# Editing a helical minibinder against a CHAD domain protein

## The starting design

The starting design is a 90-residue minibinder that lays its first two helices against a largely helical site on its target, a CHAD domain-containing protein from Chloroflexota.

Target sequence: MTEGTPMQSQHPTQLETVSRCLHHLIDLRAALAPFHITIHTLGERVQEPEGRRRLLTLWRLCQQRLDLLLDAAPRDRGWAVRLRLLRQEVEDNLLDEAYSPAALADLADGLDQACETLLLKVERDLREAVAEWKGKTTER

Starting binder: SSLTRRQRRLLASLLRSLAQSDSPRMQEVYRDLKEIYRRFEAEDDDDDDDDDDDDDDDDDAGYSPEQRAALRLADRLEAAVEASAAARAR

Predicted structure:
């Protein structure tokens, strides 16, 4: 029995994966909040050039964070598929000059709910992975 | 055996994420992370509980004392990683 260094793996551990997901999810939720609020505050004024420009700017920040989260998402395909679908639907609605403000508000609500659900799952996975790590230190 | 550089980066990253989250569900995780740190680094210090100048010089106003303690530990872990990398690059 030696305390051999673990193999120098280039693959991320489960804990590393969950940590990246948590980080990007926190950032996404922070960016999503002003996007979500602005859609509801503007209502039908999202059709005005300034309203649309503001929403597109806010969405680009959300999109950047969402792309990072989805890139970090190797194992939970159900939630990743749902987020990709919601991303596509938002993009389609923002680019469509005839989009419905109510439909966009429903999509933003859905994104917020999906992120909240994902946060609870990520927190549970983190708790389990950290407990496993702690358990290995106790076994020595 | 001490934490590897990769493990220290991971621990620091988690502490920063938890400090930003302020989720009550994550307090148990925070305690477990501190315990992992103490077990692997016990040889040099366990005075982590009382280095407590109340956050009187805060760069990030709005953090609680617990959040700031997590960020200080993350800073310490990152400094150790940087020192190790510099020693190898010489």
């Amino acid at each position: 029995m030696t305390e051999g260094t673990p193999m120098q793996s280039q693959h991320p551990t489960q804990l590393e994966t969950v940590s990246r997901c948590l980080h990007h999810l926190i950032d996404l939720r922070a960016a999503l909040a002003p996007f979500h609020i602005t859609i509801h505050t503007l209502g039908e004024r999202v059709q005005e050039p300034e309203g649309r420009r503001r929403l597109l700017t806010l969405w680009r920040l959300c999109q950047q964070r969402l792309d990072l989260l989805l890139d970090a998402a190797p194992r939970d395909r159900g939630w990743a598929v749902r987020l990709r679908l919601l991303r596509q639907e938002v993009e389609d609605n923002l680019l469509d000059e005839a989009y419905s403000p109510a439909a966009l508000a429903d999509l933003a609500d859905g994104l917020d709910q999906a992120c909240e659900t994902l946060l609870l799952k990520v927190e549970r996975d983190l708790r389990e992975a950290v407990a496993e790590w702690k358990g290995k230190t106790t076994e020595r | 055996s001490s934490l590897t550089r990769r493990q220290r980066r991971l621990l620091a990253s988690l502490l920063r994420s938890l400090a930003q989250s302020d989720s009550p569900r994550m307090q148990e995780v925070y305690r477990d992370l501190k315990e992992i740190y103490r077990r692997f680094e016990a040889e040099d210090d366990d005075d982590d509980d009382d280095d407590d100048d109340d956050d009187d010089d805060d760069d990030d106003a709005g953090y609680s004392p617990e959040q700031r303690a997590a960020l200080r530990l993350a800073d310490r872990l990152e400094a150790a990683v940087e020192a190790s990398a510099a020693a190898r690059a010489r």

Nothing here is measured: the structures are computed, and every ranking comes from a prediction of the interface.

On binder helix 1, L10 and L14 share target L15, Q7 and L11 rest on target W133, and R6 forms a salt bridge with target E16. On helix 2, V29, L33 and I36 cover the patch from target L126 to K134, while R25 and D32 pair with target E123 and K134, respectively.

Each variant is built from the best binder so far, the parent sequence, and compared with it. Edits always refer to binder positions.

## L10→I/E35→D

Binder L10 lies against target L15 and E16, while E35, on helix 2, only grazes target K134. The variant ranks far worse. I10 keeps the same partners, and D35 gains a salt bridge to K134, so the contacts do not explain the drop. Isoleucine branches next to the backbone and may fit less comfortably, but aspartate, a poor helix former, could also be responsible.

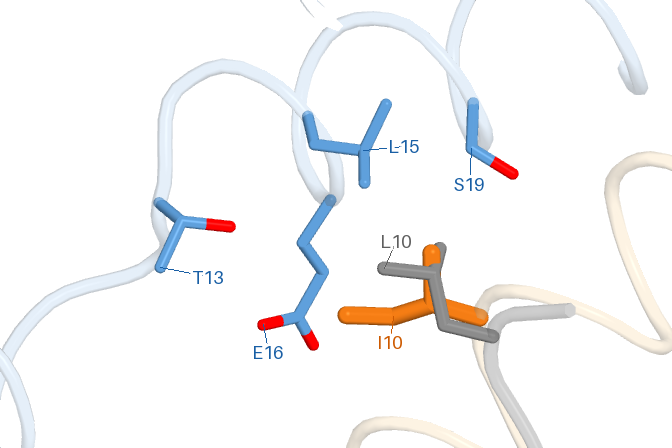
L10→I beside target L15 and E16, with the old side chain gray, the new one orange and target residues blue. These views use one predicted model apiece and draw its polar contacts as dashes; the description keeps to bonds found in a majority of the models.

## L11→N/R39→W/F40→Y

Binder L11 leans on target W133. On helix 2, R39 brushes target T137 and T138, and F40 sits against T137. This combination ranks far worse, and its placement on the target is uncertain. Polar asparagine may be a poor partner for the tryptophan ring, though either new aromatic could contribute.

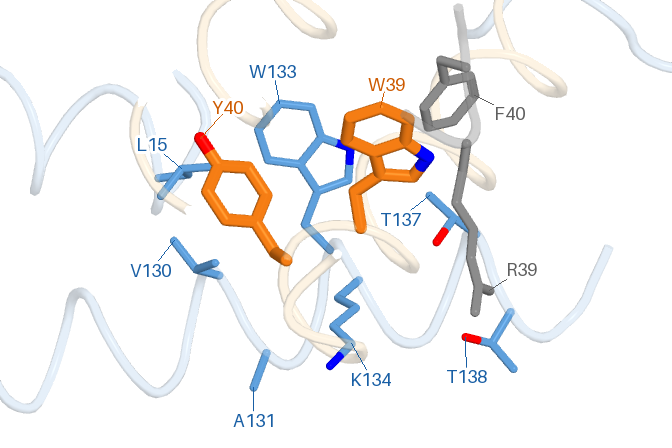
R39→W/F40→Y, overlaid on the earlier design's pose, near target W133, K134, T137 and T138.

## L14→I/D32→M/R39→K

Binder L14 spans target L15, S19 and L126; D32 touches target V130 and pairs with K134; R39 skims target T137 and T138. The result is a far worse ranking, without a reliable pose. Methionine cannot form the salt bridge, and isoleucine reshapes a central contact, so either might account for the loss.

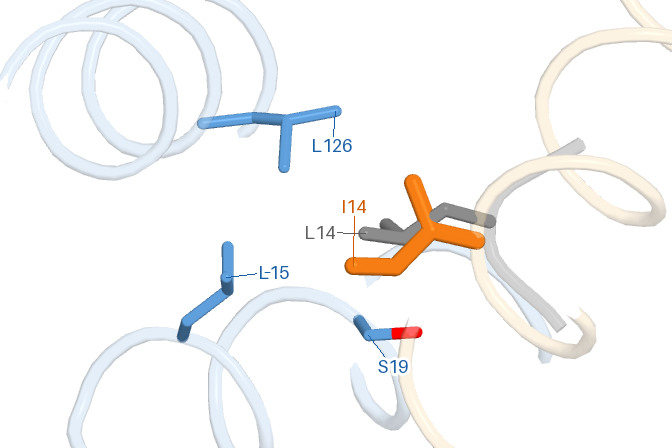
L14→I, superimposed on the earlier pose, among target L15, S19 and L126.

## L18→M/E35→D

Both original residues make only marginal contact: L18, on helix 1, with target L22 and L126, and E35 with target K134. The pair ranks far worse than the parent sequence. No trustworthy complex emerges, leaving the cause open. Perhaps these positions help support the binder's own helices.

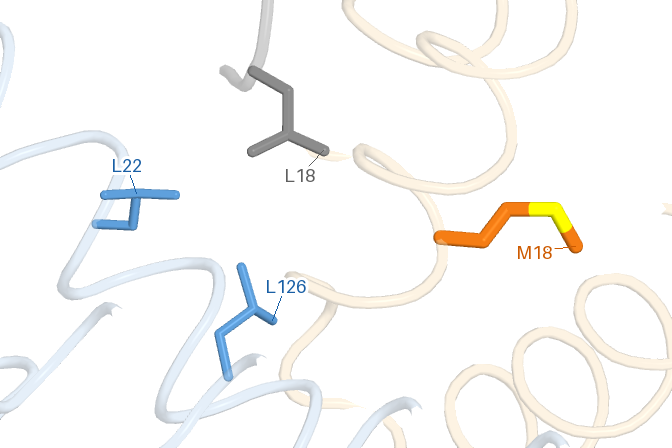
L18→M, placed on the earlier pose, with target L22 and L126.

## Q20→R/S21→V

On helix 1, Q20 has no consistent target partner, and S21 sits at the fringe of target I26 and E123. This variant ranks better and becomes the parent sequence.

Both R20 and V21 now press against target I26, and R20 adds a salt bridge to target D27. Arginine suits such a spot because its hydrocarbon stem can cover a nonpolar residue while its charged tip reaches an acid. Valine supplies a compact nonpolar surface alongside. Extending the interface probably explains the gain, although the two contributions cannot be separated.

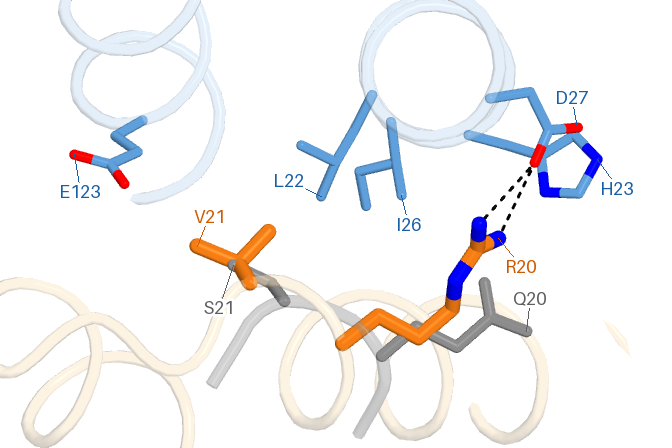
Q20→R/S21→V with target I26, D27 and E123.

## S17→A/D53→E

Binder S17, on helix 1, contacts target L22, whereas D53 lies in a loop with no lasting target contact. The ranking is essentially unchanged, and the edits are not kept. A17 touches target L22 and H23, and E53 stays unengaged. Elsewhere, binder L10 reaches target W133, and S13 gains hydrogen bonds to target S19 and H23. The S17 hydroxyl appears dispensable, and extra contacts need not improve a design.

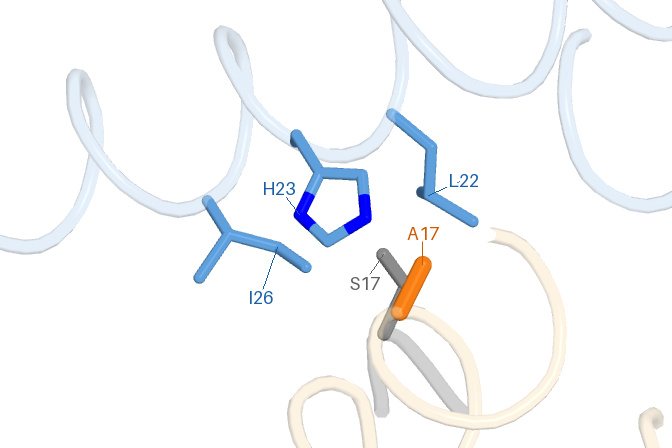
S17→A next to target L22, H23 and I26.

## R6→E/Q7→E/S17→Q

Along helix 1, R6 pairs with target E16, Q7 rests on target W133, and S17 meets target L22. Together the edits rank worse.

E6 loses its hold on the target. E7 keeps W133 and forms a salt bridge with target K136, while Q17 keeps L22 and hydrogen-bonds to target S19 and the H23 backbone. Binder R25 and M26 gain contacts, but S23 loses its hydrogen bond to target E123. Putting a negative charge near target E16 plausibly outweighs the additions.

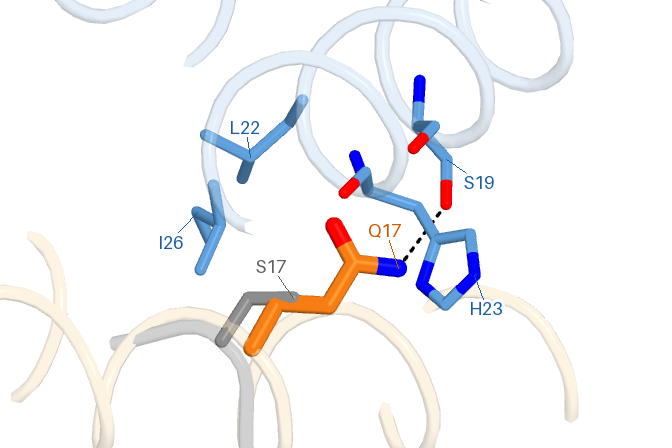
S17→Q among target S19, L22, H23 and I26.

## Q7→D/L33→F/I36→T

Binder Q7 and I36 both contact target W133, I36 also meets target K134, and L33 covers target V130. The variant ranks far worse.

D7 disengages, T36 retains only W133, and binder D32 loses its packing against K134. F33 spreads across target L15, V130 and W133, and binder M26 reaches target L22. The thinner coverage by positions 7 and 36 may cost more than the ring supplies, or the ring itself may crowd the interface.

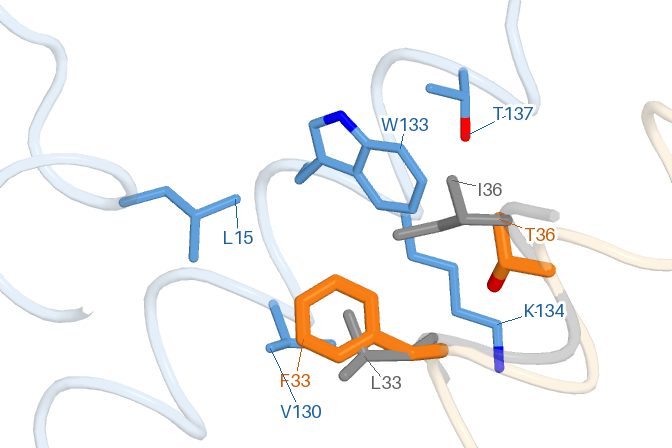
L33→F/I36→T facing target L15, V130, W133 and K134.

## L10→N/L33→R/R39→E

Binder L10 covers target L15 and E16, and L33 covers target V130. In the current parent sequence, R39 hydrogen-bonds to target T137 and T138. These edits rank far worse, and the binder cannot be placed with confidence. A likely difficulty is burying an amide and a charge where leucines met nonpolar surface, since both groups must shed water.

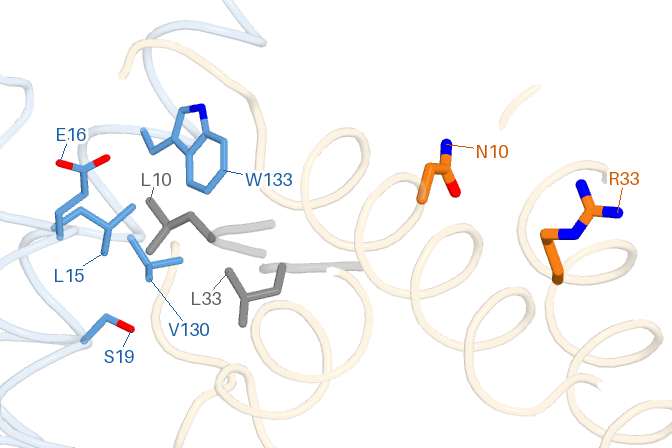
L10→N/L33→R, laid onto the earlier pose, near target L15, E16 and V130.

## L11→Q/S23→Y/R39→F

Binder L11 adjoins target W133, loop residue S23 hydrogen-bonds to target E123, and R39 bonds to target T137 and T138. A far worse ranking follows, with no dependable pose. Phenylalanine cannot make arginine's side-chain hydrogen bonds, glutamine makes position 11 polar, and tyrosine adds bulk to the loop. Any of these could matter.

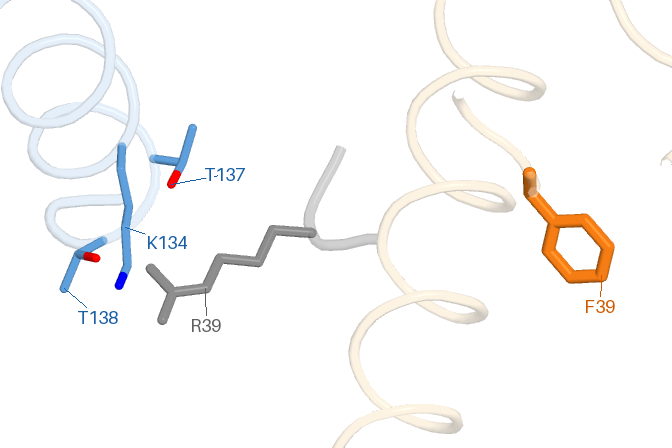
R39→F, overlaid on the earlier pose, beside target K134, T137 and T138.

## S17→E/M26→I/R39→N

Binder S17 touches target L22; on helix 2, M26 lies along target E123 and L126, and R39 engages target T137 and T138. This set ranks far worse and leaves the binding geometry unresolved. Possible causes include a charge beside nonpolar L22, a stiffer side chain at 26 and a shorter reach at 39.

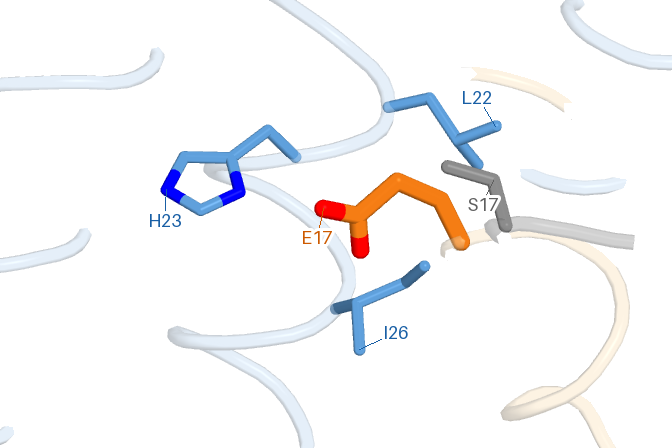
S17→E with target L22, H23 and I26.

## R6→Y/L14→Y/I36→S

Binder R6 pairs with target E16, L14 nestles among target L15, S19 and L126, and I36 covers target W133 and K134. Against the parent sequence, the variant ranks far worse. With no credible pose, chemistry is the only guide: Y6 cannot form a salt bridge, Y14 may be too large, and S36 offers little nonpolar surface.

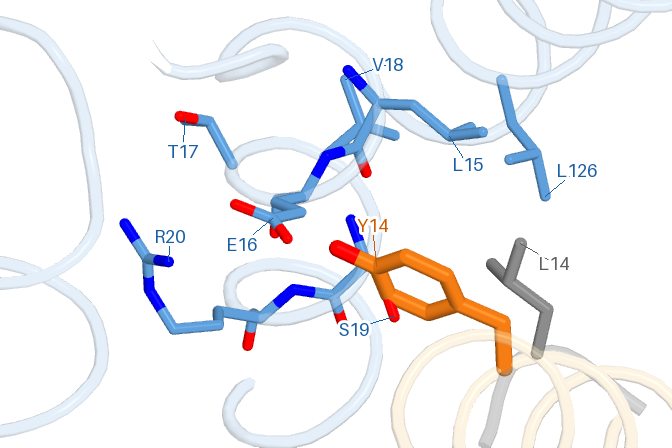
L14→Y, superimposed on the earlier pose, amid target L15, S19 and L126.

## L3→I/L10→I/L11→M

Binder L3, in the loop before helix 1, just reaches target W133. L11 packs against that ring, and L10 against target L15 and E16. The edits rank far worse.

The new residues keep those partners, but the binder shifts. Its L18 and R25 gain packing, while Q7, S23 and D32 lose contacts with target W133, E123 and V130, respectively. Every edit preserves hydrophobicity, which suggests that side-chain shape matters too.

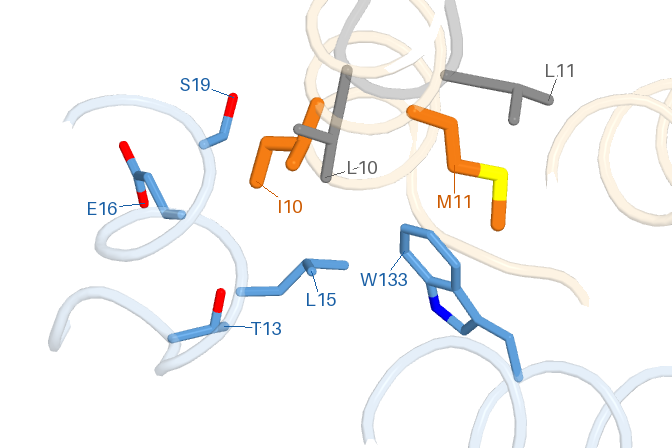
L10→I/L11→M alongside target L15, E16 and W133.

## M26→Y/L33→F/I36→T

Along helix 2, M26 meets target E123 and L126, L33 meets target V130, and I36 meets target W133 and K134. This variant ranks far worse, with no well-defined placement. Two added rings may overfill the contact face. L33→F/I36→T has now appeared in two much poorer variants, casting suspicion on the pair without singling out either edit.

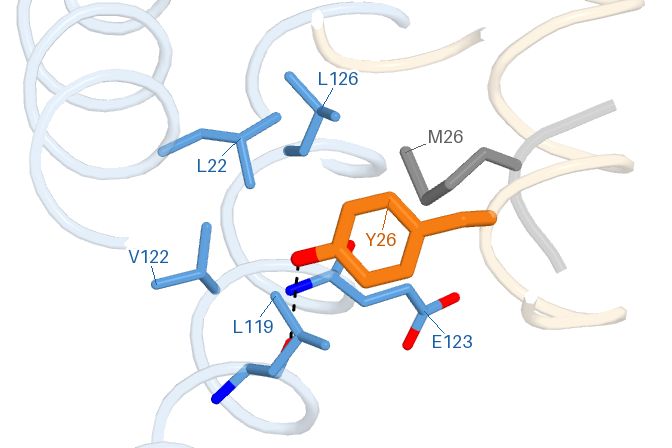
M26→Y near target L22, L119, E123 and L126.

## V21→F/E35→R/R39→A

Binder V21 rests on target I26, E35 grazes target K134, and R39 hydrogen-bonds to target T137 and T138. The combination ranks far worse.

In a shifted pose, F21 reaches target I26, L119 and E123, R35 lies against K134, and A39 scarcely contacts T137. The larger ring may displace one end of the interface while the lost hydrogen bonds loosen the other.

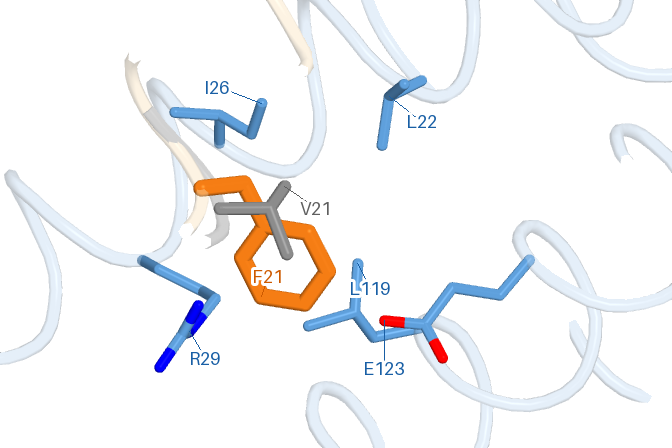
V21→F among target I26, L119 and E123.

## Q27→D/F40→L/E66→Q

Binder F40 sits against target T137. Neither Q27 on helix 2 nor E66 on helix 3 has a persistent target contact. The variant ranks better, and all three edits are kept.

L40 still touches T137, D27 and Q66 remain unengaged, and binder R39 gains a hydrogen bond to the backbone of target K134. The smaller leucine may let its neighbor settle closer, though the other edits could act through the binder's fold or charge distribution.

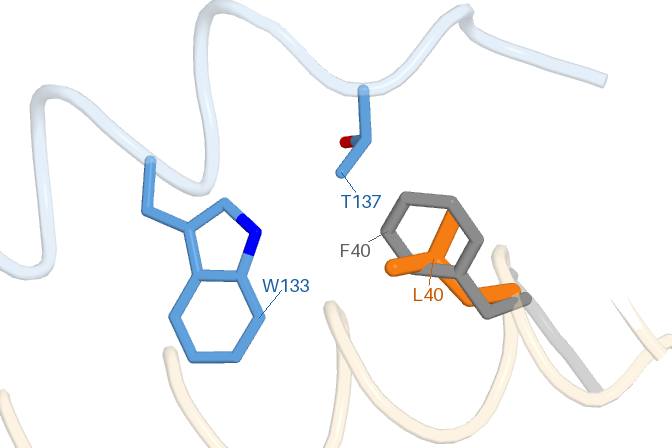
F40→L beside target W133 and T137.

## The resulting design

The best design overall carries Q20→R/S21→V/Q27→D/F40→L/E66→Q. It ranks far better than the start, and its interface is predicted with confidence.

Final binder: SSLTRRQRRLLASLLRSLARVDSPRMDEVYRDLKEIYRRLEAEDDDDDDDDDDDDDDDDDAGYSPQQRAALRLADRLEAAVEASAAARAR

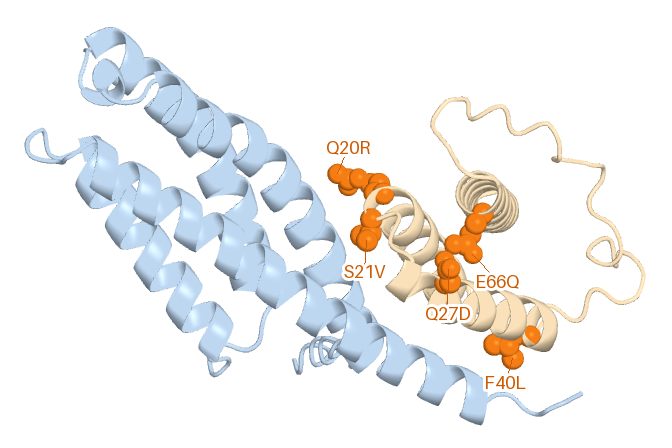
The whole final complex, with the target pale blue, the binder pale orange and side chains that differ from the start as orange spheres.

## What this target wants from a binder

The predictions favor a closely fitted aliphatic center. Binder leucines 10, 11 and 14 cover target L15, L126 and W133, while M26, V29, L33 and I36 follow the target helix from E123 to K134.

Around that center, they favor complementary charges: binder R6, R20, R25 and D32 opposite target E16, D27, E123 and K134, respectively. At the ends, the preferred design places a compact valine at 21 against target I26, and a hydrogen-bonding arginine at 39 and a leucine at 40 against target T137.

Because edits always came in groups, warnings about single positions are inferences. The predictions argue against polar, bulky aromatic or differently branched replacements in the center, against reversing the charge at 6, and against replacing R39. New contacts appear most useful when they extend the interface and leave its center undisturbed.